# Design review: a minibinder against the molybdopterin synthase catalytic subunit

The target is the molybdopterin synthase catalytic subunit from a Verrucomicrobiota bacterium; the chain used may be one domain of it.

Target sequence: MLFFWEAKLTREPLAPGGPDYRRTEGAVVDFFGVVREFEDDRLIEGIEYEAFESMAERLLAEIAQAAGERYGVSRVILHHRIGFVPAGEPSLFLRVCAERRAAAFRASTEIVEKLKALVPIWKHPVYVAAQVT

Starting binder sequence: DADADADADDFRNVRRRDRIFEGIQELLDEYEADGGSERDKERILKYIKKNKHEMSKSIYKKLKKAVEWVLEEFER

Predicted complex (target, then binder):
Amino acid sequence: MLFFWEAKLTREPLAPGGPDYRRTEGAVVDFFGVVREFEDDRLIEGIEYEAFESMAERLLAEIAQAAGERYGVSRVILHHRIGFVPAGEPSLFLRVCAERRAAAFRASTEIVEKLKALVPIWKHPVYVAAQVT
Amino acid sequence: DADADADADDFRNVRRRDRIFEGIQELLDEYEADGGSERDKERILKYIKKNKHEMSKSIYKKLKKAVEWVLEEFER
């Protein structure tokens, strides 16, 4: 079975459609990394994501491709939003489609772990102003 | 007390960051065009270290890790 992958950075809100289910793919895993409203016990409006964009795109692609090949999955879609992401909105979307669930979960876990460890994307919380008068 | 300083630093650091990233990418392009020579690998790593003081520890560590991974994957 051929392996398809798509990895990108975007400044647009992440709005993946539903999976296009296939009869050969018994498992689909969707993961959303969502910006929470607190960082270090302080309320935030969101996170400003900074990236070394050419390197980040390269590494997202290589991580997606390597994990998909290692676990034999059929599809990997990996999108990371950069720029300002409001609290409550996703900054990361990952979809892994595979014949069976073990491969889908293992690839998903590896992709997220390697992304967080290697991809040159940094988050800068935007704190809610402390002044209330 | 830190709010005003953070805003000013963000704008100025963006220009320095972009020049550093551009420099790394140019050196990496040369490394790959040369087939992965040790000389070009050393130039990339020295360039990152030379610019260490222009970035926080967090940025430096991840940038170095990302570049090292790319270099290792090219040599595999």

Every structure and every binding outcome below was computed; nothing here was measured.

## V70->F

The V70->F variant underperformed the starting design in silico, so the baseline stayed as it was. Binder V70, on helix 3, had packed on target M55 and L59, two nonpolar side chains on a target helix. F70 kept both and added target R58, while binder W69 gained a contact with target I63. More contact did not mean a better prediction here. A likely reason is size: phenylalanine may be too bulky for a place that valine already filled.

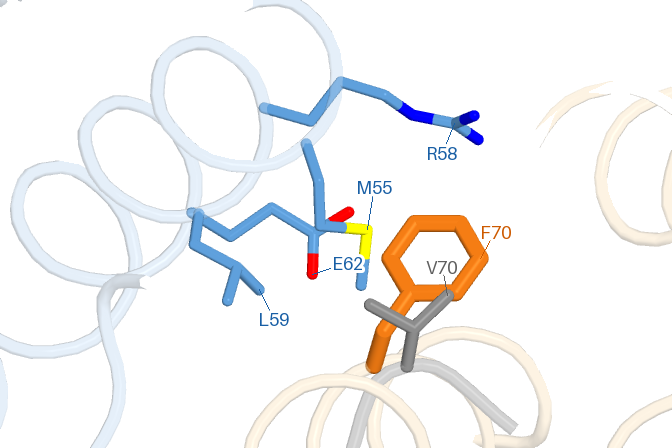
Close-up of V70->F, with the old side chain in gray, the new one in orange and target residues M55, R58, L59 and E62 in blue. Each close-up shows one of several predicted models, with close polar atoms joined by dashes; a bond that most other predictions lack is treated as absent in the text.

## S58->D

With S58->D, predicted affinity held level, and the baseline was kept. S58 sits on the binder's helix 3, where it made only slight contact with target W122. The aspartate that replaced it touched the same tryptophan just as lightly. A side chain with so little to do at the interface probably has little influence on it, even when a negative charge is introduced.

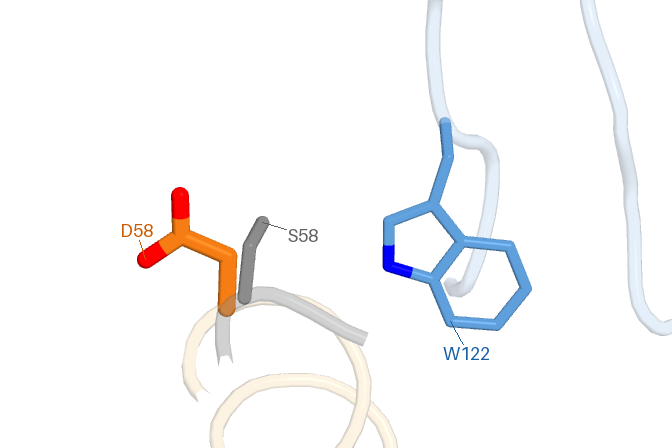
Close-up of S58->D beside target residue W122.

## L28->Q

Replacing L28 with glutamine gave a poorer predicted binder, and L28 was retained. This helix 1 residue lay at the margin of the interface, grazing target M55 and R58, and Q28 grazed the same two residues. The contacts therefore do not account for the loss. One possibility is that a polar side chain suits the surroundings of M55 less well than a nonpolar one.

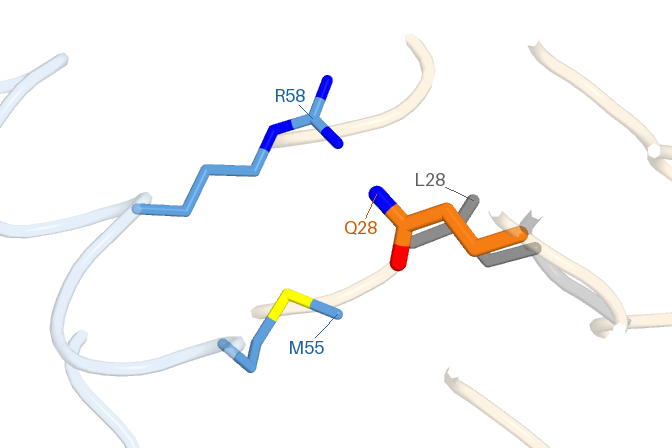
Close-up of L28->Q near target residues M55 and R58.

## A66->F

The modelled interface deteriorated sharply with A66->F, and the baseline did not change. In the baseline, the small A66 on helix 3 packed against target P120, in a loop. For F66 the model gave no placement that could be trusted, so its contacts cannot be described. The size of the drop would fit a tight spot with no room for a large ring, though that remains an inference.

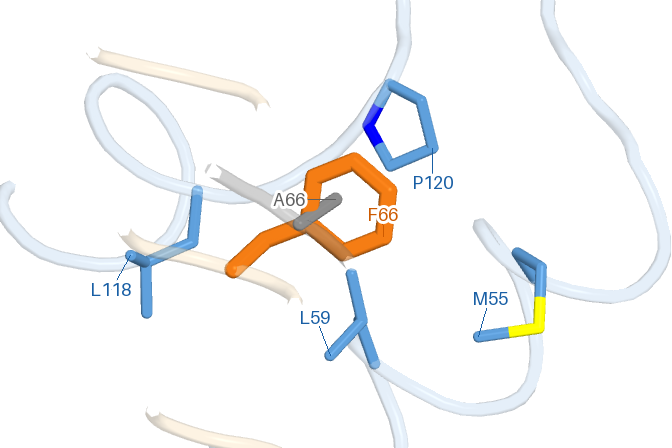
Close-up of A66->F with target residues M55, L59, L118 and P120.

## E32->V

E32->V underperformed in silico and was not carried forward. On helix 1, E32 had formed a salt bridge with target R58. V32 made no lasting contact with the target, and binder V70 also lost its packing on target M55. Valine carries no charge to pair with the arginine, which probably explains at least part of the predicted loss.

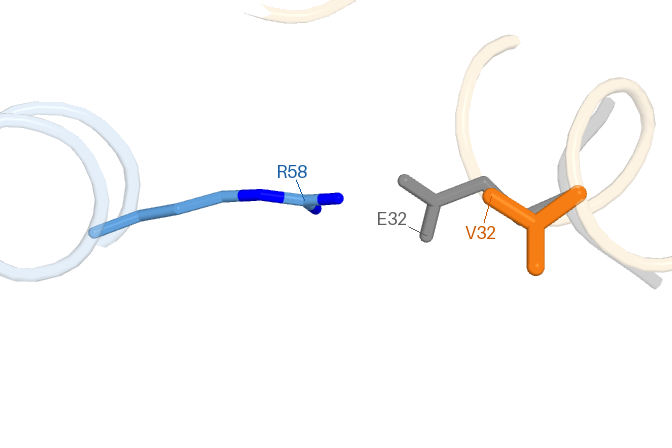
Close-up of E32->V facing target residue R58.

## W69->Y

Here the modelled interface improved, and the W69->Y variant became the new baseline. W69, on helix 3, had packed on target L59, E62 and L118. Y69 held on to the two leucines and gave up the contact with E62. The gain thus came with fewer contacts, which do not explain it by themselves. Perhaps the smaller aromatic ring fits more comfortably against L59 and L118.

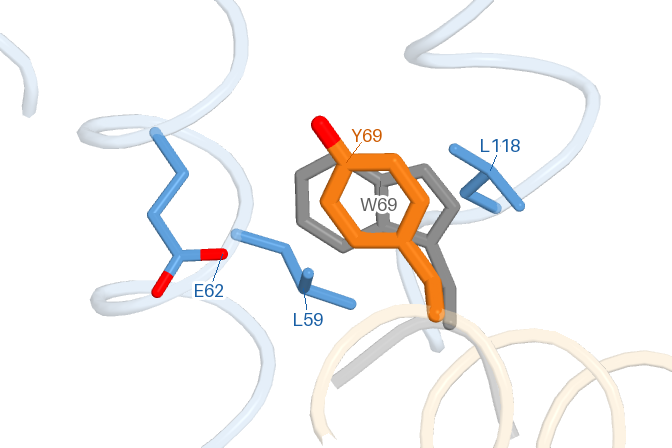
Close-up of W69->Y with target residues L59, E62 and L118.

## K52->R

Now tested on the Y69 baseline, K52->R left the prediction essentially unchanged, and K52 stayed. This helix 2 residue had no lasting contact with the target, and neither did the arginine. The replacement also preserves the positive charge, so a flat result is what one would expect from a conservative change away from the interface.

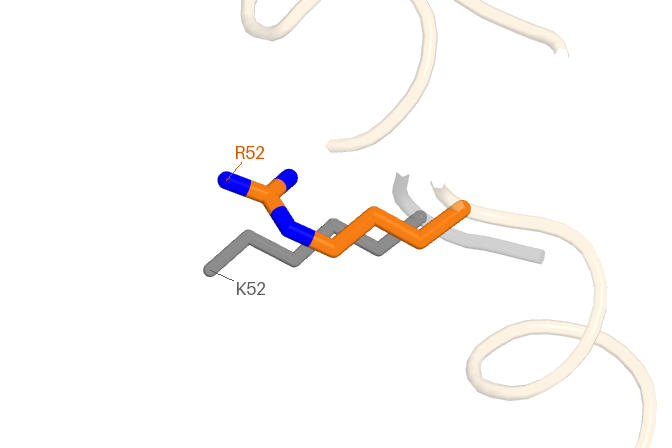
Close-up of K52->R, where no target residue is close enough to be drawn.

## F21->M

F21->M was a poorer predicted binder than the baseline, which kept its phenylalanine. F21 lies on helix 1 and packed on target F52 and W122, both aromatic. M21 still reached both residues, so the loss cannot be put down to a missing contact partner. The likelier cause is the loss of the aromatic ring itself, since methionine is nonpolar but offers no flat face to the target's rings.

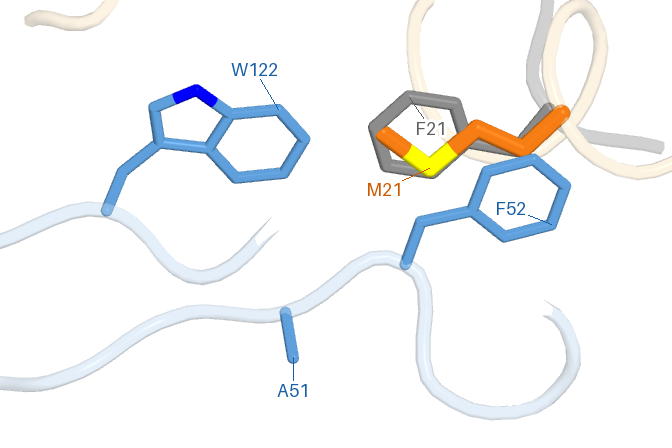
Close-up of F21->M with target residues A51, F52 and W122.

## S58->R

A second replacement at S58, this time to arginine, performed on a par with the baseline and was not adopted. The longer side chain extended the light contact with target W122 to target K123 and H124, but only weakly. Reaching further brought no predicted benefit, possibly because a positive charge has little to gain beside K123. Aspartate had also been neutral here, so the position appears tolerant of either charge.

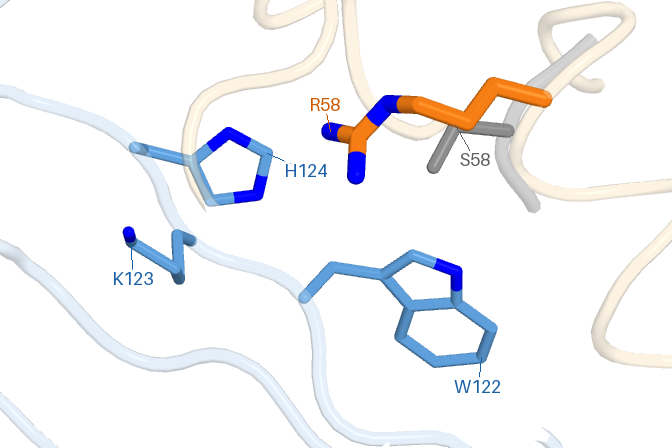
Close-up of S58->R with target residues W122, K123 and H124.

## R12->M

Predicted affinity neither rose nor fell appreciably with R12->M, and R12 remained in the baseline. The residue is near the start of helix 1 and had no lasting contact with the target, before or after the replacement. Exchanging a charged side chain for a nonpolar one seems to matter little where the target is out of reach.

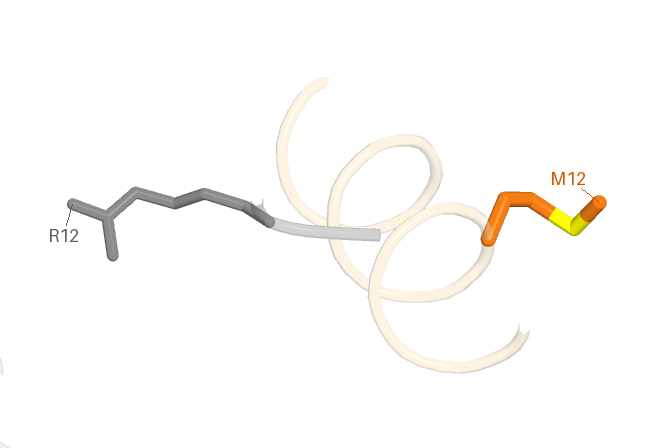
Close-up of R12->M, with the old binder laid onto the new pose and no target residue close enough to be drawn.

## L63->E

Predicted affinity fell steeply with L63->E, and the baseline was left alone. L63, on helix 3, packed on target F52. E63 made only faint contact with F52, P120 and W122, and the whole binder shifted in the model. Binder R17 lost its packing on target E50, I24 its packing on F52, and K62 its packing on W122, although K62 gained L118. A charged side chain is probably a poor match for this largely nonpolar patch.

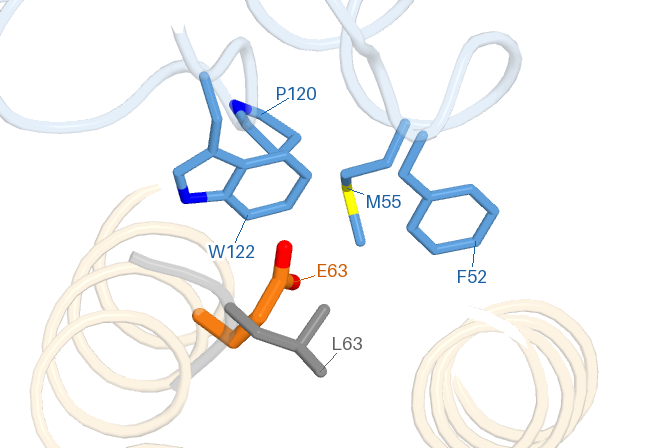
Close-up of L63->E with target residues F52, M55, P120 and W122.

## E73->K

The E73->K variant was predicted to bind about as well as the baseline, so E73 was kept. Near the end of helix 3, E73 was just within reach of target E62, and K73 touched it no more firmly. Lysine could in principle attract the glutamate, but no salt bridge appeared in the model, which may be why reversing the charge brought no gain.

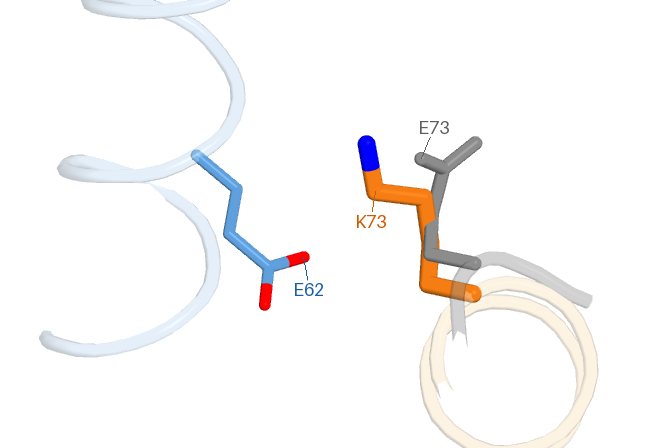
Close-up of E73->K near target residue E62.

## L28->W

L28->W underperformed the baseline in silico, and the leucine stayed once more. Where L28 had only skimmed target M55 and R58, W28 packed properly on R58. That firmer contact did not translate into a better prediction. Since glutamine was also worse, the position seems to favor leucine over both a polar side chain and a much larger one; bulk may be the problem with tryptophan.

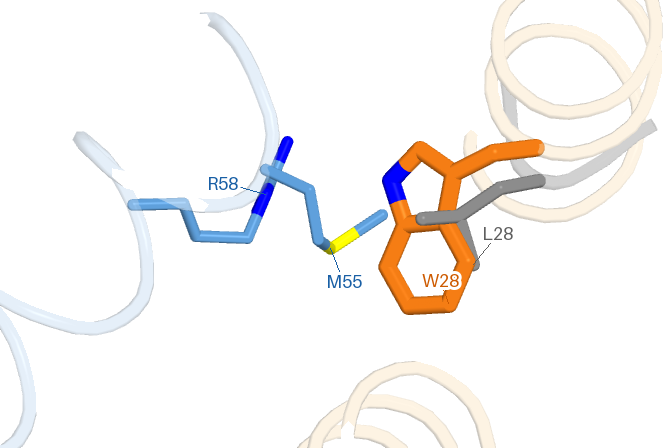
Close-up of L28->W with target residues M55 and R58.

## R12->A

Shortening R12 to alanine made no real difference to predicted affinity, and the baseline was unchanged. A12, like R12, had no lasting contact with the target. Binder K62 gained packing on target A117, some distance from the replacement, without any visible benefit. With methionine neutral as well, the side chain at this position appears to contribute little.

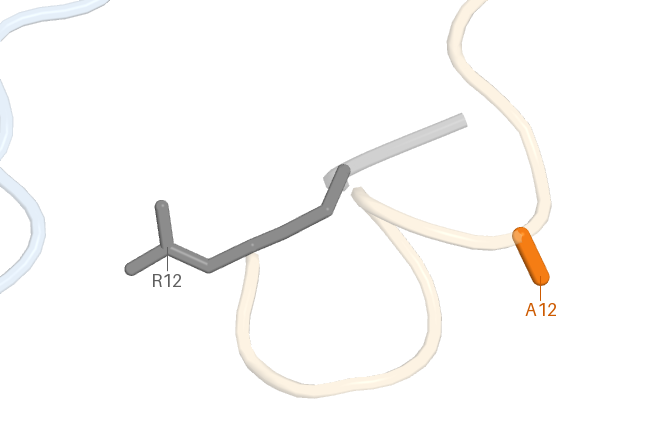
Close-up of R12->A, with the old binder laid onto the new pose and no target residue close enough to be drawn.

## V14->R

The V14->R variant outperformed the baseline in silico by a wide margin and replaced it. V14, on helix 1, had made no lasting contact with the target. R14 formed a salt bridge with target E48 and packed on target E50. Nearby, binder F21 added packing on target A51, and Q25 on F52. Binder D18 also came close to E50, an unfavorable pairing of like charges. The most plausible source of the gain is the new positive charge facing two acidic residues.

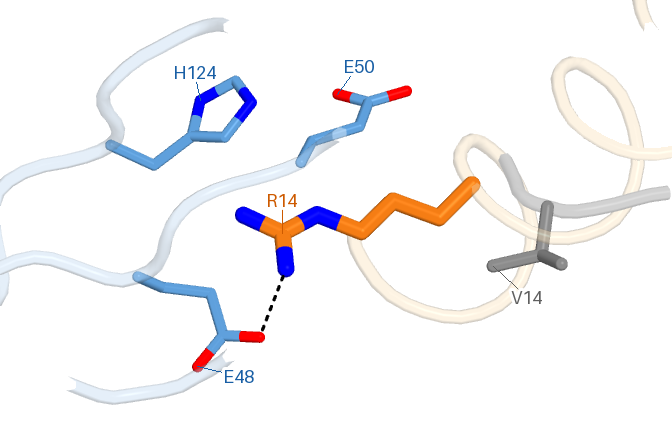
Close-up of V14->R with target residues E48, E50 and H124.

## A66->S

Measured against the new R14 baseline, A66->S came out level and was not taken up. S66 still packed on target P120 and added a hydrogen bond from its side chain to the backbone of target L118. Elsewhere, binder K62 lost packing on V119 and V70 lost packing on R58, which may have offset the gain. Unlike phenylalanine, serine is close to alanine in size, and the site appears to accept it.

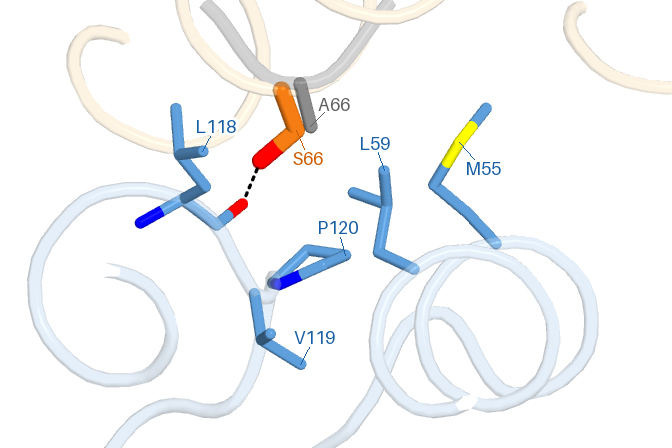
Close-up of A66->S with target residues M55, L59, L118, V119 and P120.

## F21->Y

F21->Y matched the baseline in predicted affinity, and F21 was retained. Y21 kept the packing on target A51, F52 and W122 and gained a hydrogen bond to target E50; binder D18 was no longer close to that glutamate. Neither change moved the prediction noticeably. Tyrosine keeps the aromatic ring that methionine lacks, which may be why it was tolerated.

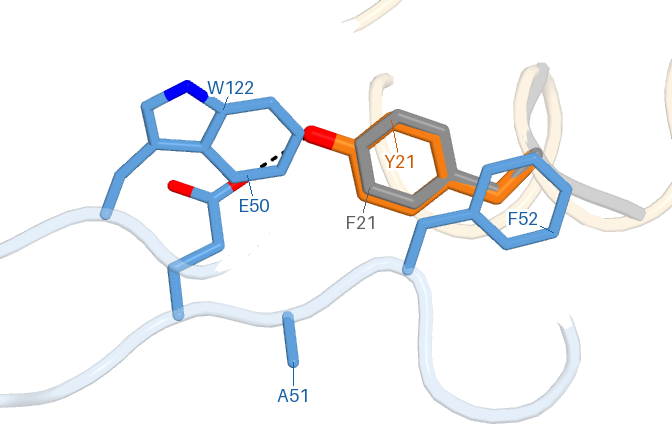
Close-up of F21->Y with target residues E50, A51, F52 and W122.

## E73->I

E73->I was another neutral replacement, and the baseline carried on with E73. In the current model E73 had no lasting contact with the target, whereas I73 packed on target E62. Binder K62 lost its packing on V119 at the same time. An isoleucine beside a charged glutamate is not an obvious partnership, so the extra contact may be worth little.

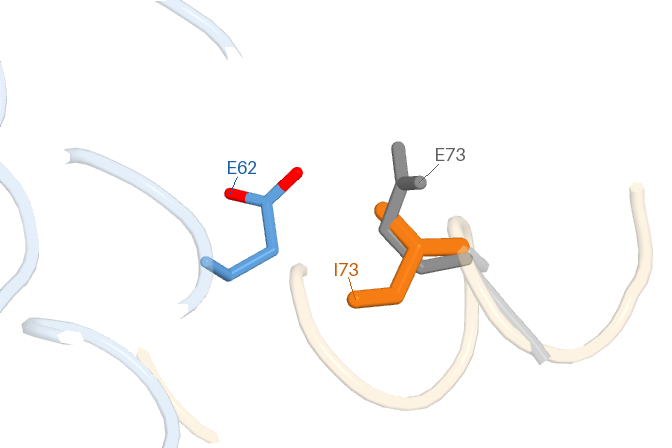
Close-up of E73->I with target residue E62.

## R43->K

The prediction did not shift meaningfully with R43->K, and R43 was kept. Neither the arginine nor the lysine made lasting contact with the target from helix 2. As the positive charge was also preserved, there was little reason for the modelled interface to change.

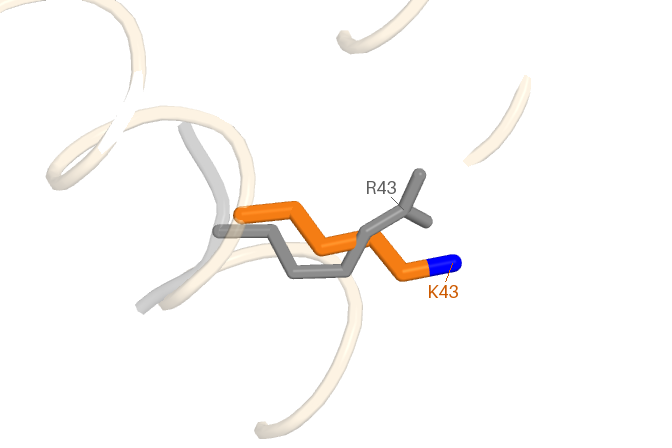
Close-up of R43->K, where no target residue is close enough to be drawn.

## The final design: W69->Y + V14->R

The best predicted binder combines W69->Y and V14->R, and it far outperformed the starting design in silico.

Final binder sequence: DADADADADDFRNRRRRDRIFEGIQELLDEYEADGGSERDKERILKYIKKNKHEMSKSIYKKLKKAVEYVLEEFER

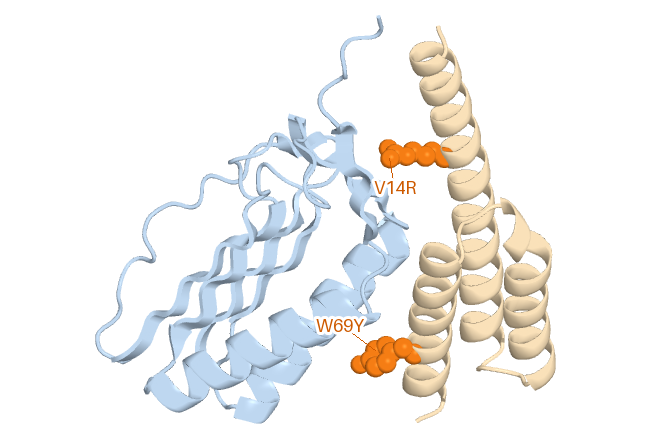
The whole final complex, with the target in pale blue, the binder in pale orange, and the replaced residues R14 and Y69 as orange spheres.

## What this target wants from a binder

The predictions favor positive charge on helix 1 facing target E48 and E50. R14 brought the largest gain, and R17 also pairs with E50 in the model, though R17 was never varied. Further along the helix, a negative charge at position 32 suits target R58; valine there was worse.

Around target F52 and W122, the predictions favor an aromatic side chain at position 21, either phenylalanine or tyrosine, and a nonpolar leucine at 63. Glutamate at 63 was strongly disfavored.

Along helix 3, position 66 calls for a small side chain beside P120, such as alanine or serine. Valine is preferred to phenylalanine at 70, and tyrosine to tryptophan at 69, against L59 and L118. Leucine remains the best choice tried at 28, for reasons the contacts leave unclear.

Avoid adding bulk simply to gain contacts: F70 and W28 both touched more of the target and were predicted to bind less well. Positions 12, 43, 52, 58 and 73 tolerated every replacement tried, so they offer freedom for other design needs but little expected gain in affinity.